Reading a nanobody interface on a chloramphenicol phosphotransferase-like protein

The target is a chloramphenicol phosphotransferase-like protein from the Colletotrichum graminicola species complex; the sequence shown may be one domain of it. The binder is a nanobody of 115 residues. Both chains are numbered sequentially from their first residue.

Target sequence: MPFFIYINGFPGVGKLTVAKDVCKLIQGSRVFHNHLVIDPVAAMLDRGSEGYDELRAEFRRHALHVIATRPELEDTAFIFTDSRESSAQGSTGVKDYQRAAEVRGVPFISIILHCKLDENLRRLEGRNRGNESGRSTKLIDGKILRRVRENEEVFRCGGELELELDITDMKPSEAARVIVHHAYTMASKKREVPSPRRSQDLSVL
Starting binder sequence: QVQLVESGGALVQPGGSLRLSCAASGFTVSNYYMRWYRQAPGKEREWVAGMLGKVGFISYEDSVKGRFTISRDDARNTVYLQMNSLKPEDTAVYYCNVQGRDSYWGQGTQVTVSS

Co-folded model of the target and the binder:
Amino acid sequence: MPFFIYINGFPGVGKLTVAKDVCKLIQGSRVFHNHLVIDPVAAMLDRGSEGYDELRAEFRRHALHVIATRPELEDTAFIFTDSRESSAQGSTGVKDYQRAAEVRGVPFISIILHCKLDENLRRLEGRNRGNESGRSTKLIDGKILRRVRENEEVFRCGGELELELDITDMKPSEAARVIVHHAYTMASKKREVPSPRRSQDLSVL
Amino acid sequence: QVQLVESGGALVQPGGSLRLSCAASGFTVSNYYMRWYRQAPGKEREWVAGMLGKVGFISYEDSVKGRFTISRDDARNTVYLQMNSLKPEDTAVYYCNVQGRDSYWGQGTQVTVSS
Repeated sequence: MPFFIYINGFPGVGKLTVAKDVCKLIQGSRVFHNHLVIDPVAAMLDRGSEGYDELRAEFRRHALHVIATRPELEDTAFIFTDSRESSAQGSTGVKDYQRAAEVRGVPFISIILHCKLDENLRRLEGRNRGNESGRSTKLIDGKILRRVRENEEVFRCGGELELELDITDMKPSEAARVIVHHAYTMASKKREVPSPRRSQDLSVL
Repeated sequence: QVQLVESGGALVQPGGSLRLSCAASGFTVSNYYMRWYRQAPGKEREWVAGMLGKVGFISYEDSVKGRFTISRDDARNTVYLQMNSLKPEDTAVYYCNVQGRDSYWGQGTQVTVSS
């Protein structure tokens, strides 16, 4: 039963760790994390340079087009991770994932992971020391994270399909179990909700 | 405003039973991930049980499975923790917690299991 799970939150809160645990609980699912789009672009252009954001959006949209339209992927649940704020640019990025779910015809399950600032800073520092994609992690330090958290809010899709969790004191496995149960339940409700034919029975066939 | 008020903590003998209550106001308990935590003297807080009512999710920490039961009463907007077969190692202050954009905690209620 396919659906898309989109895990959003500030850098370093533990989104990828949770996404991998979610993946273990959903047979045949795949993780598509944000750095799979960022790292190729960062290998060509410096962050903040002219054309960087546009190229990043182009890579993201092409990947999402493949995910949304390839017949061999129609039964695959995708688990995305991202860091998107409530700006116009941030919301545009989230909308690309929402459109991919619409094109595929599957529910879009939005997850927001929160973490208190001190723990977020600790996790970010620990992740930076052990990160396999070292080039991109050099641009995310504690001063940048603190500024982002002070000046921005995480983008919220809203609605019943969205779930927010503070994972400061929550094991990744606990978070993953809640997320998976939420996703399956909400996907089932969406499929089983009666067609909006109007209960008044005044409709002509 | 969000408030959580725990009650029902007491001194009980090993093997005894106790029910904790968490009365919530400012939100509907079934719409949010609700948790019970505990903290023994000199130890860090540990998760005990969690419930997301709107999707029927319930989960327990391994050491309390089969002994503790989390439940809710939507009419009273209250979450419960039924604790059976209590052991001395269950002695702790028990906290109710709600998860969302922010997390909120109650003041805690003391449970003491001693002969």

The site on the target mixes charge with greasy patches. Its helices supply E174, R177, V178, H181, H182, T185, M186, R197 and R198. Its strands supply H114, L163, E164, L165 and D166, and its loops K116, R156, D169, M170, D201, V204 and L205. In the starting binder, Y33, R35 and W47 gather around the target's E174, F57 covers the helix near R177, and CDR3 runs along D166.

Every structure and every gain, loss or neutral result below is a computed estimate, not a measurement. Each design is compared with the reference, the best design so far. Mutations that rank better join the reference; all others are dropped.

Problem: The first design is F57D. In the reference, F57 in CDR2 packs on the target's R177, V178 and H181. Can an acid do this job beside an arginine?

Solution: F57D is strongly disfavored by the calculation, and the reference stays. The model finds no dependable placement for D57. A likely reason is that a small charged group cannot replace the broad nonpolar face of an aromatic ring, even with R177 nearby.

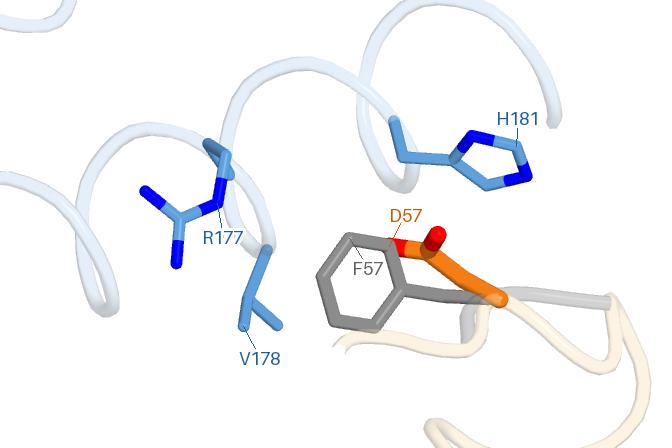
F57D, laid onto the earlier design's pose, with the old side chain in gray, the new one in orange and the target's R177, V178 and H181 in blue. The close-ups each come from a single predicted structure, whose polar contacts are dashed; the text follows the consensus of the predictions, so the two can differ.

Problem: Next come V55T, G100I and S103N together. V55 in CDR2 packs on the target's H181, H182 and T185, and its backbone hydrogen bonds to H181. In CDR3, G100 lightly grazes H114, E164, L165 and D166, while S103 hydrogen bonds with K116 and D166. What does the trio do?

Solution: It is predicted to be very harmful, so the reference is unchanged. None of the three new residues has a trustworthy position. Bulky I100 may crowd a spot where glycine fits closely, but the mutations came together and the blame cannot be assigned.

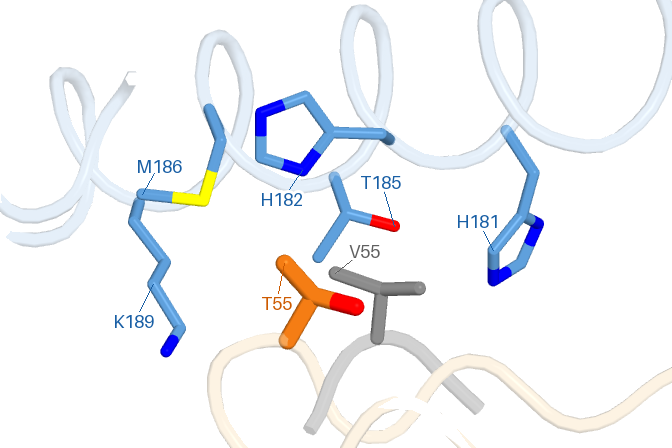
V55T beside the target's H181, H182, T185, M186 and K189.

Problem: S59H changes a CDR2 serine that hydrogen bonds with the target's R177. Does a larger, ring-shaped polar group hold that arginine better?

Solution: S59H is predicted to impair binding, by a clear but not extreme margin, and is dropped. H59 keeps the hydrogen bond and also packs on R177, so the contacts alone do not explain the loss. One possibility is that histidine, which can carry positive charge, is a poor partner for an arginine.

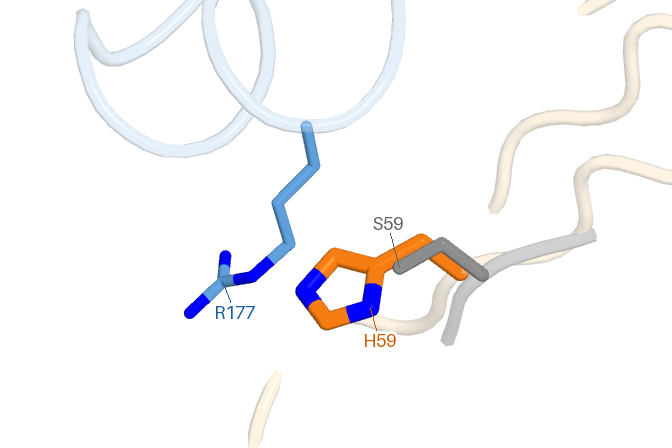
S59H beside the target's R177.

Problem: F57S returns to the CDR2 phenylalanine that packs on the target's R177, V178 and H181. What if the replacement is small and polar but uncharged?

Solution: The calculation disfavors F57S by a wide margin, and F57 stays. S57 has no reliable modelled position. Since this variant carries no charge, loss of the large nonpolar surface is the simpler explanation for both F57S and F57D.

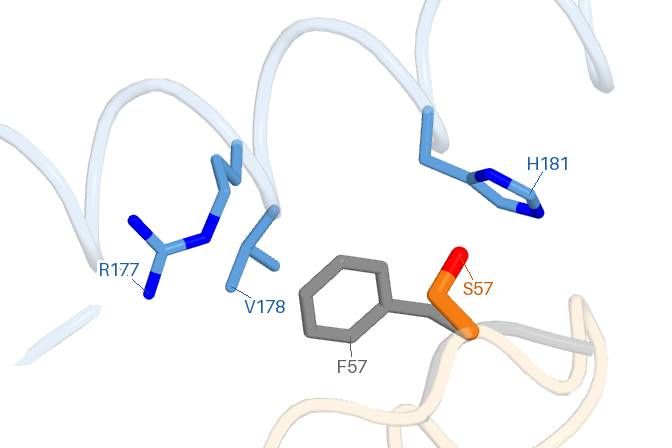
F57S, laid onto the earlier design's pose, near the target's R177, V178 and H181.

Problem: This design combines G56S, S59L and R101L. G56 only brushes the target's H181, S59 hydrogen bonds with R177, and R101 in CDR3 packs on R156 despite their like charges. Does removing R101's charge ease that contact?

Solution: The set is predicted to be severely harmful and is not kept. No confident arrangement emerges for the new residues. L59 cannot hydrogen bond to R177 through its side chain, which may contribute, but the design does not separate the three effects.

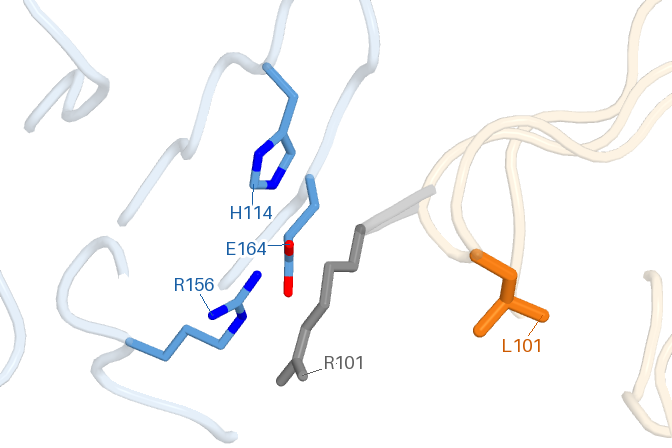
R101L, laid onto the earlier design's pose, near the target's H114, R156 and E164.

Problem: R101E reverses the charge of the CDR3 arginine that sits against the target's R156. On paper, opposite charges should attract. Do they here?

Solution: R101E is predicted to impair binding badly, and R101 remains. E101 cannot be placed with confidence, so no new contact can be read. The target's acidic E164 and D166 also lie in this region, and repulsion from them may outweigh any attraction to R156.

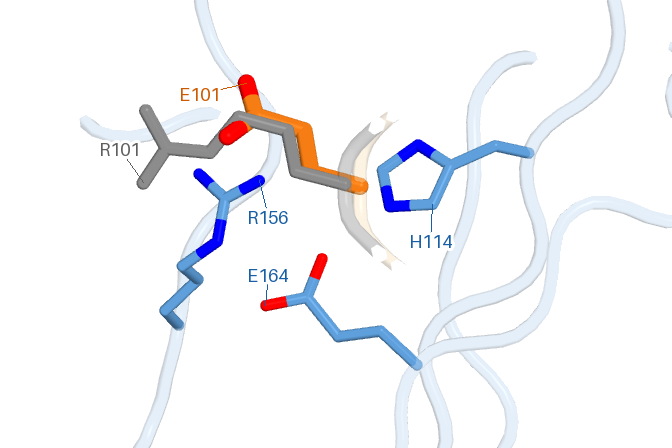
R101E near the target's H114, R156 and E164.

Problem: N31R, K54Y and V55T are made together. N31 in CDR1 has no lasting contact with the target. K54 packs on the target's M186, and V55 packs on H181, H182 and T185 while its backbone hydrogen bonds to H181. Is this exchange worthwhile?

Solution: The trio is favored by the calculation, and all three mutations join the reference. R31 forms a salt bridge with the target's D201. Y54 hydrogen bonds with H182 and packs on H182 and M186, while T55 still packs on H181 and T185 but loses the backbone bond. Elsewhere, F27 now packs on L205, and R101 gains a salt bridge with E164 and a backbone bond with L205. The added charge pairing and aromatic contact plausibly help, though the individual shares are unknown.

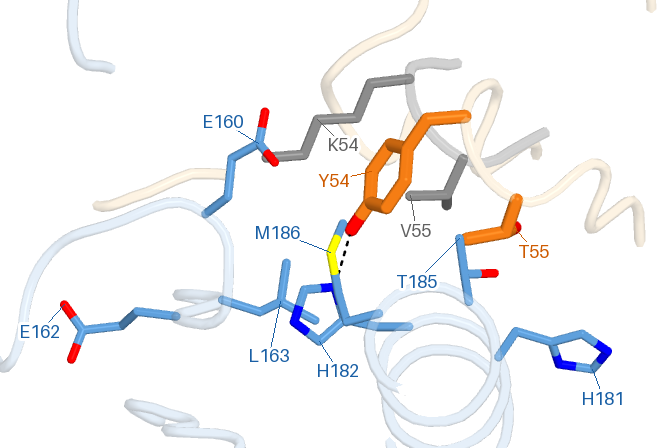
V55T and K54Y near the target's E160, E162, L163, H181, H182, T185 and M186.

Problem: S59D puts an acid at the CDR2 position facing the target's R177. In the current reference, S59 makes only slight contact with that arginine. Does a negative charge change matters?

Solution: S59D is predicted to improve binding, so D59 enters the reference. It forms a salt bridge with R177, although R101 loses its backbone bond with L205. Opposite charge is the likely advantage, and it fits the poorer result for histidine here.

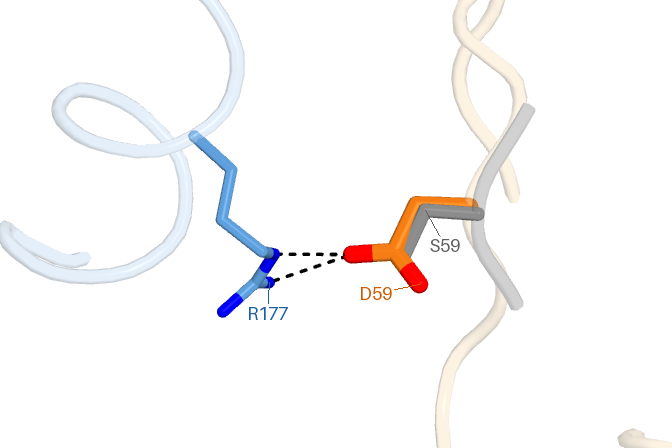
S59D beside the target's R177.

Problem: Here the mutations are Y32Q, Y33F and L52K. Y32 packs on the target's L205. Y33 packs on L165, M170, E174 and V178 and hydrogen bonds with E174. L52 lightly touches V178 and H182. Can the site accept all three?

Solution: The calculation disfavors this design heavily, and the reference stands. The new side chains have no dependable placement. F33 lacks the hydroxyl that could hydrogen bond with E174, and K52 brings charge to a largely nonpolar spot; either could matter, but neither is isolated.

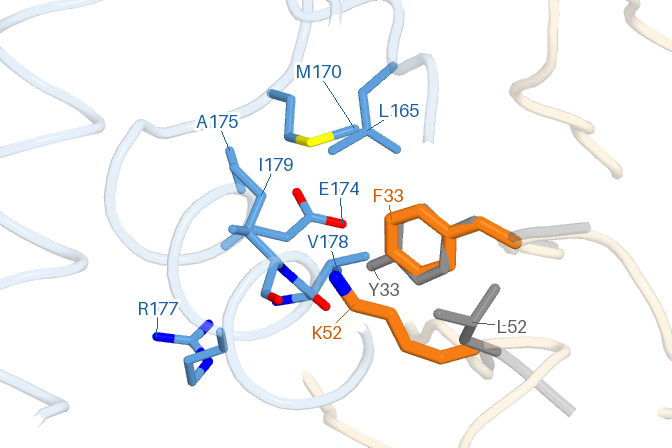
Y33F and L52K, laid onto the earlier design's pose, near the target's L165, M170, E174, A175, R177, V178 and I179.

Problem: Y32T tests one CDR1 tyrosine alone. Y32 packs on the target's L205. How much does that contact matter?

Solution: Y32T is predicted to be harmless, ranking about level with the reference, which keeps Y32. T32 has no steady contact with the target. L52 gains packing on H182, while Y33 loses L165 and Y37 loses D169. The small threonine gives up the aromatic contact at little predicted cost, which suggests that L205 contributes modestly through this residue.

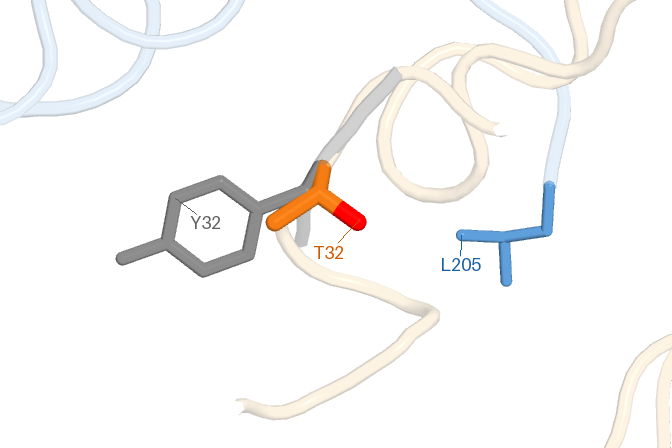
Y32T near the target's L205.

Problem: L52I swaps two side chains of the same size and greasiness, differing only in where they branch. L52 barely reaches the target's V178 and H182. Is the change neutral?

Solution: L52I is predicted to be markedly harmful, and L52 is retained. I52 actually packs on V178, so the listed contacts do not explain the drop. The different branching may strain the loop, but that is only a guess.

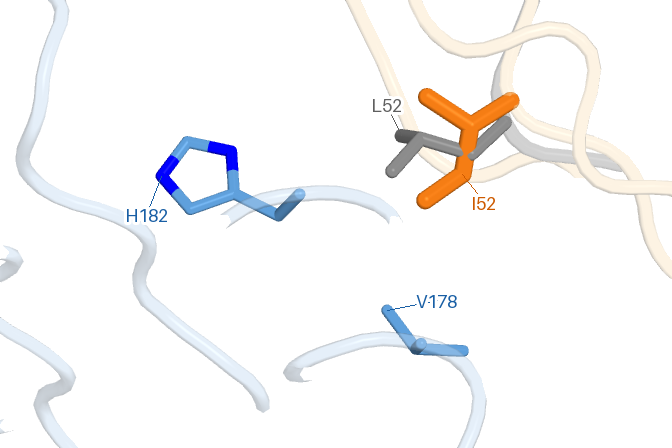
L52I near the target's V178 and H182.

Problem: F57N places an amide where F57 packs on the target's R177, V178 and H181. Can a polar group that both donates and accepts hydrogen bonds make up for the lost ring?

Solution: F57N is predicted to impair binding greatly, leaving F57 in place. The model is unsure where N57 goes. As with serine and aspartate, the small polar side chain offers little nonpolar surface.

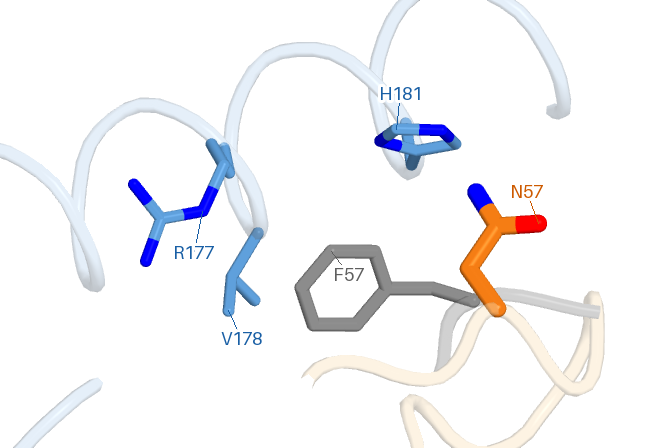
F57N, laid onto the earlier design's pose, near the target's R177, V178 and H181.

Problem: Q99Y enlarges a CDR3 residue. Q99 hydrogen bonds to the backbone of the target's D166 and packs on D166 and M170. Would a big aromatic ring grip more?

Solution: The calculation strongly disfavors Q99Y, and Q99 stays. Y99 hydrogen bonds with H114 and packs on H114 and D166. R35 gains packing on M170 but loses its salt bridge with E174, while Y33 loses packing on E174 and T55 loses H181. The ring is probably too large here and disturbs its neighbors.

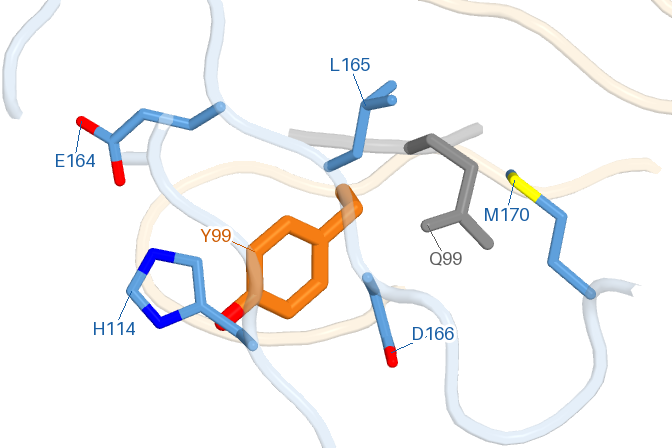
Q99Y near the target's H114, E164, L165, D166 and M170.

Problem: R31T, R101N and S103H are combined. In the current reference, R31 barely meets the target's E160, R101 packs on R156 despite like charge, and S103 packs on D166. What follows from removing two arginines and adding a histidine?

Solution: The combination is predicted to be very harmful and is discarded. No new residue is placed reliably. Losing two positive charges near an acidic part of the target may hurt, but the design cannot show which mutation matters.

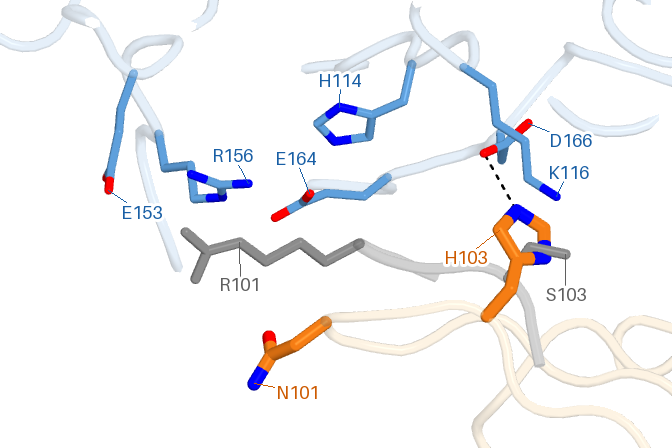
R101N and S103H near the target's H114, K116, E153, R156, E164 and D166.

Problem: L52I, F57Y and R101K are all conservative. L52 skims the target's V178 and H182, F57 packs on R177, V178 and H181, and R101 packs on R156. Does similar chemistry give a similar result?

Solution: The set is predicted to be harmful, though less drastically than L52I alone, and is not adopted. I52 packs on V178. Y57 hydrogen bonds with R177 and keeps R177 and H181 but not V178. K101 packs on H114, still near the like-charged R156. G100 and S103 gain bonds with D166, while Y33, Y37 and T55 lose packing on L165, D169 and H181. Those losses may outweigh the gains.

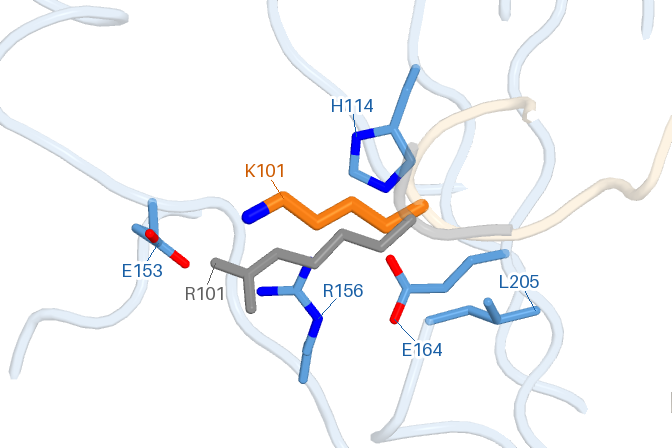
R101K near the target's H114, E153, R156, E164 and L205.

Problem: Y33E, R35H and D59W alter three polar anchors. Y33 packs on the target's L165, M170, E174 and V178 and hydrogen bonds with E174. R35 has a salt bridge with E174, and D59 has one with R177. Can other groups take over?

Solution: This design is predicted to impair binding severely, so the reference holds. The replacements have no convincing placement. E33 would bring negative charge toward E174, a plausible problem, but the three effects remain entangled.

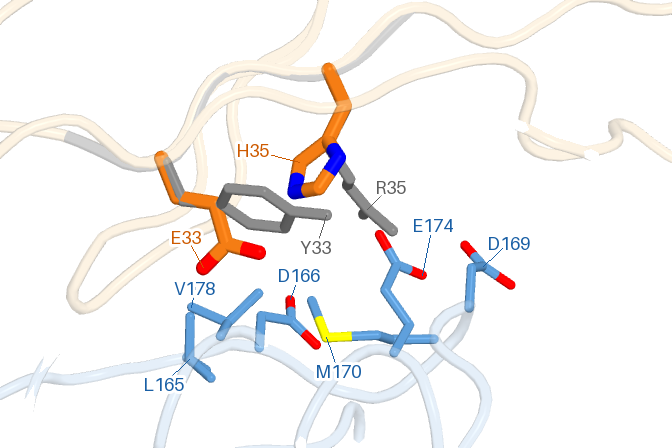
Y33E and R35H, laid onto the earlier design's pose, near the target's L165, D166, D169, M170, E174 and V178.

Problem: Q99V trades a CDR3 amide for a small nonpolar side chain. Q99 hydrogen bonds to the backbone of the target's D166 and packs on D166 and M170. Is losing that bond acceptable?

Solution: Q99V is predicted to be helpful, and V99 joins the reference. It packs on L165, D166 and M170. G100 gains a backbone bond with D166, and S103 bonds to D166 through both backbone and side chain, while Y33 loses L165 and Y37 loses packing on D169. A compact nonpolar group probably suits L165 and M170 better than glutamine or bulky tyrosine.

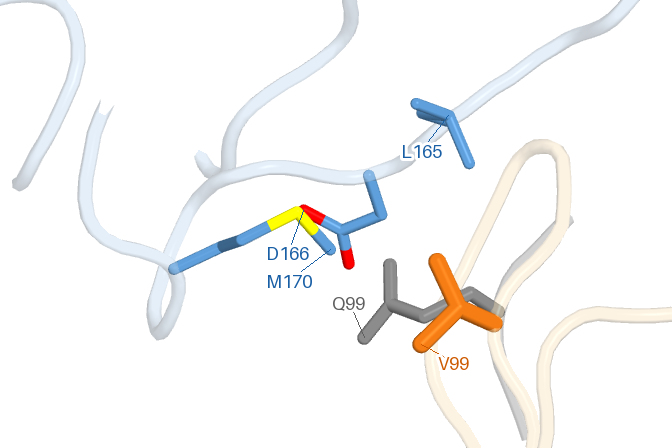
Q99V near the target's L165, D166 and M170.

Problem: G26T, T55D and R101W are tried together. G26 slightly touches the target's V204, and T55 packs on H181 and T185. R101 packs on H114, R156 and E164 and forms a salt bridge with E164. What do these changes do?

Solution: They are strongly disfavored by the calculation, and the reference is unchanged. The model gives no firm position for any of them. W101 cannot form the salt bridge with E164, a likely cost, though the other two mutations may share the blame.

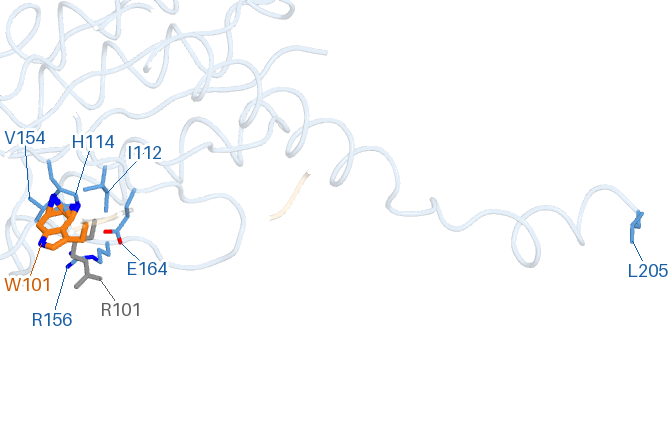
R101W near the target's I112, H114, V154, R156, E164 and L205.

The best design overall is therefore the reference carrying N31R, K54Y, V55T, S59D and Q99V. It is predicted to be far better than the starting binder, with a confidently modelled interface.

Final binder sequence: QVQLVESGGALVQPGGSLRLSCAASGFTVSRYYMRWYRQAPGKEREWVAGMLGYTGFIDYEDSVKGRFTISRDDARNTVYLQMNSLKPEDTAVYYCNVVGRDSYWGQGTQVTVSS

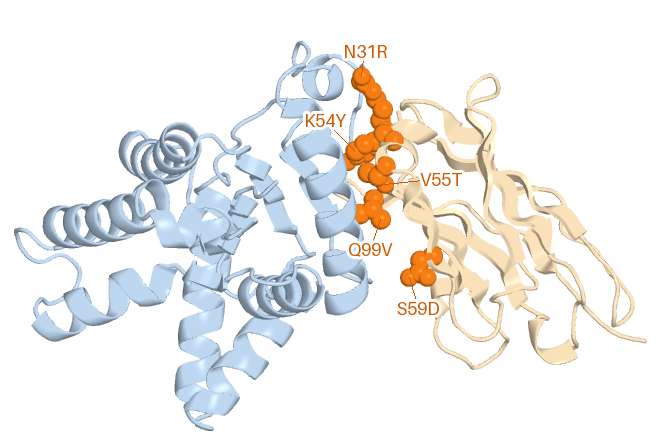
The whole final complex, with the target in pale blue, the binder in pale orange and the side chains that differ from the start as orange spheres.

What does this target want from a binder? At position 57, the predictions favor a large aromatic: serine, asparagine and aspartate are each very harmful alone. At 59, they favor an acid to pair with the target's R177, and disfavor histidine. At 99, they favor a compact nonpolar side chain against L165 and M170, and tyrosine should be avoided. At 52, leucine is best kept, although the contacts do not say why isoleucine does so poorly.

At 101, arginine is the safest choice, since it can pair with the target's E164, and glutamate is very harmful alone. Other replacements there were tested only in groups, so their own effects are uncertain. Y33 and R35 both engage E174 and are worth preserving, though neither was tested alone. Position 32 is more forgiving, as threonine is about neutral.

R31, Y54 and T55 are favored as a set, reaching D201, H182 with M186, and H181 with T185. Their separate contributions remain unknown. Overall, the predictions favor matching charge to charge and nonpolar surface to nonpolar surface, and checking even a modest swap rather than assuming it is safe.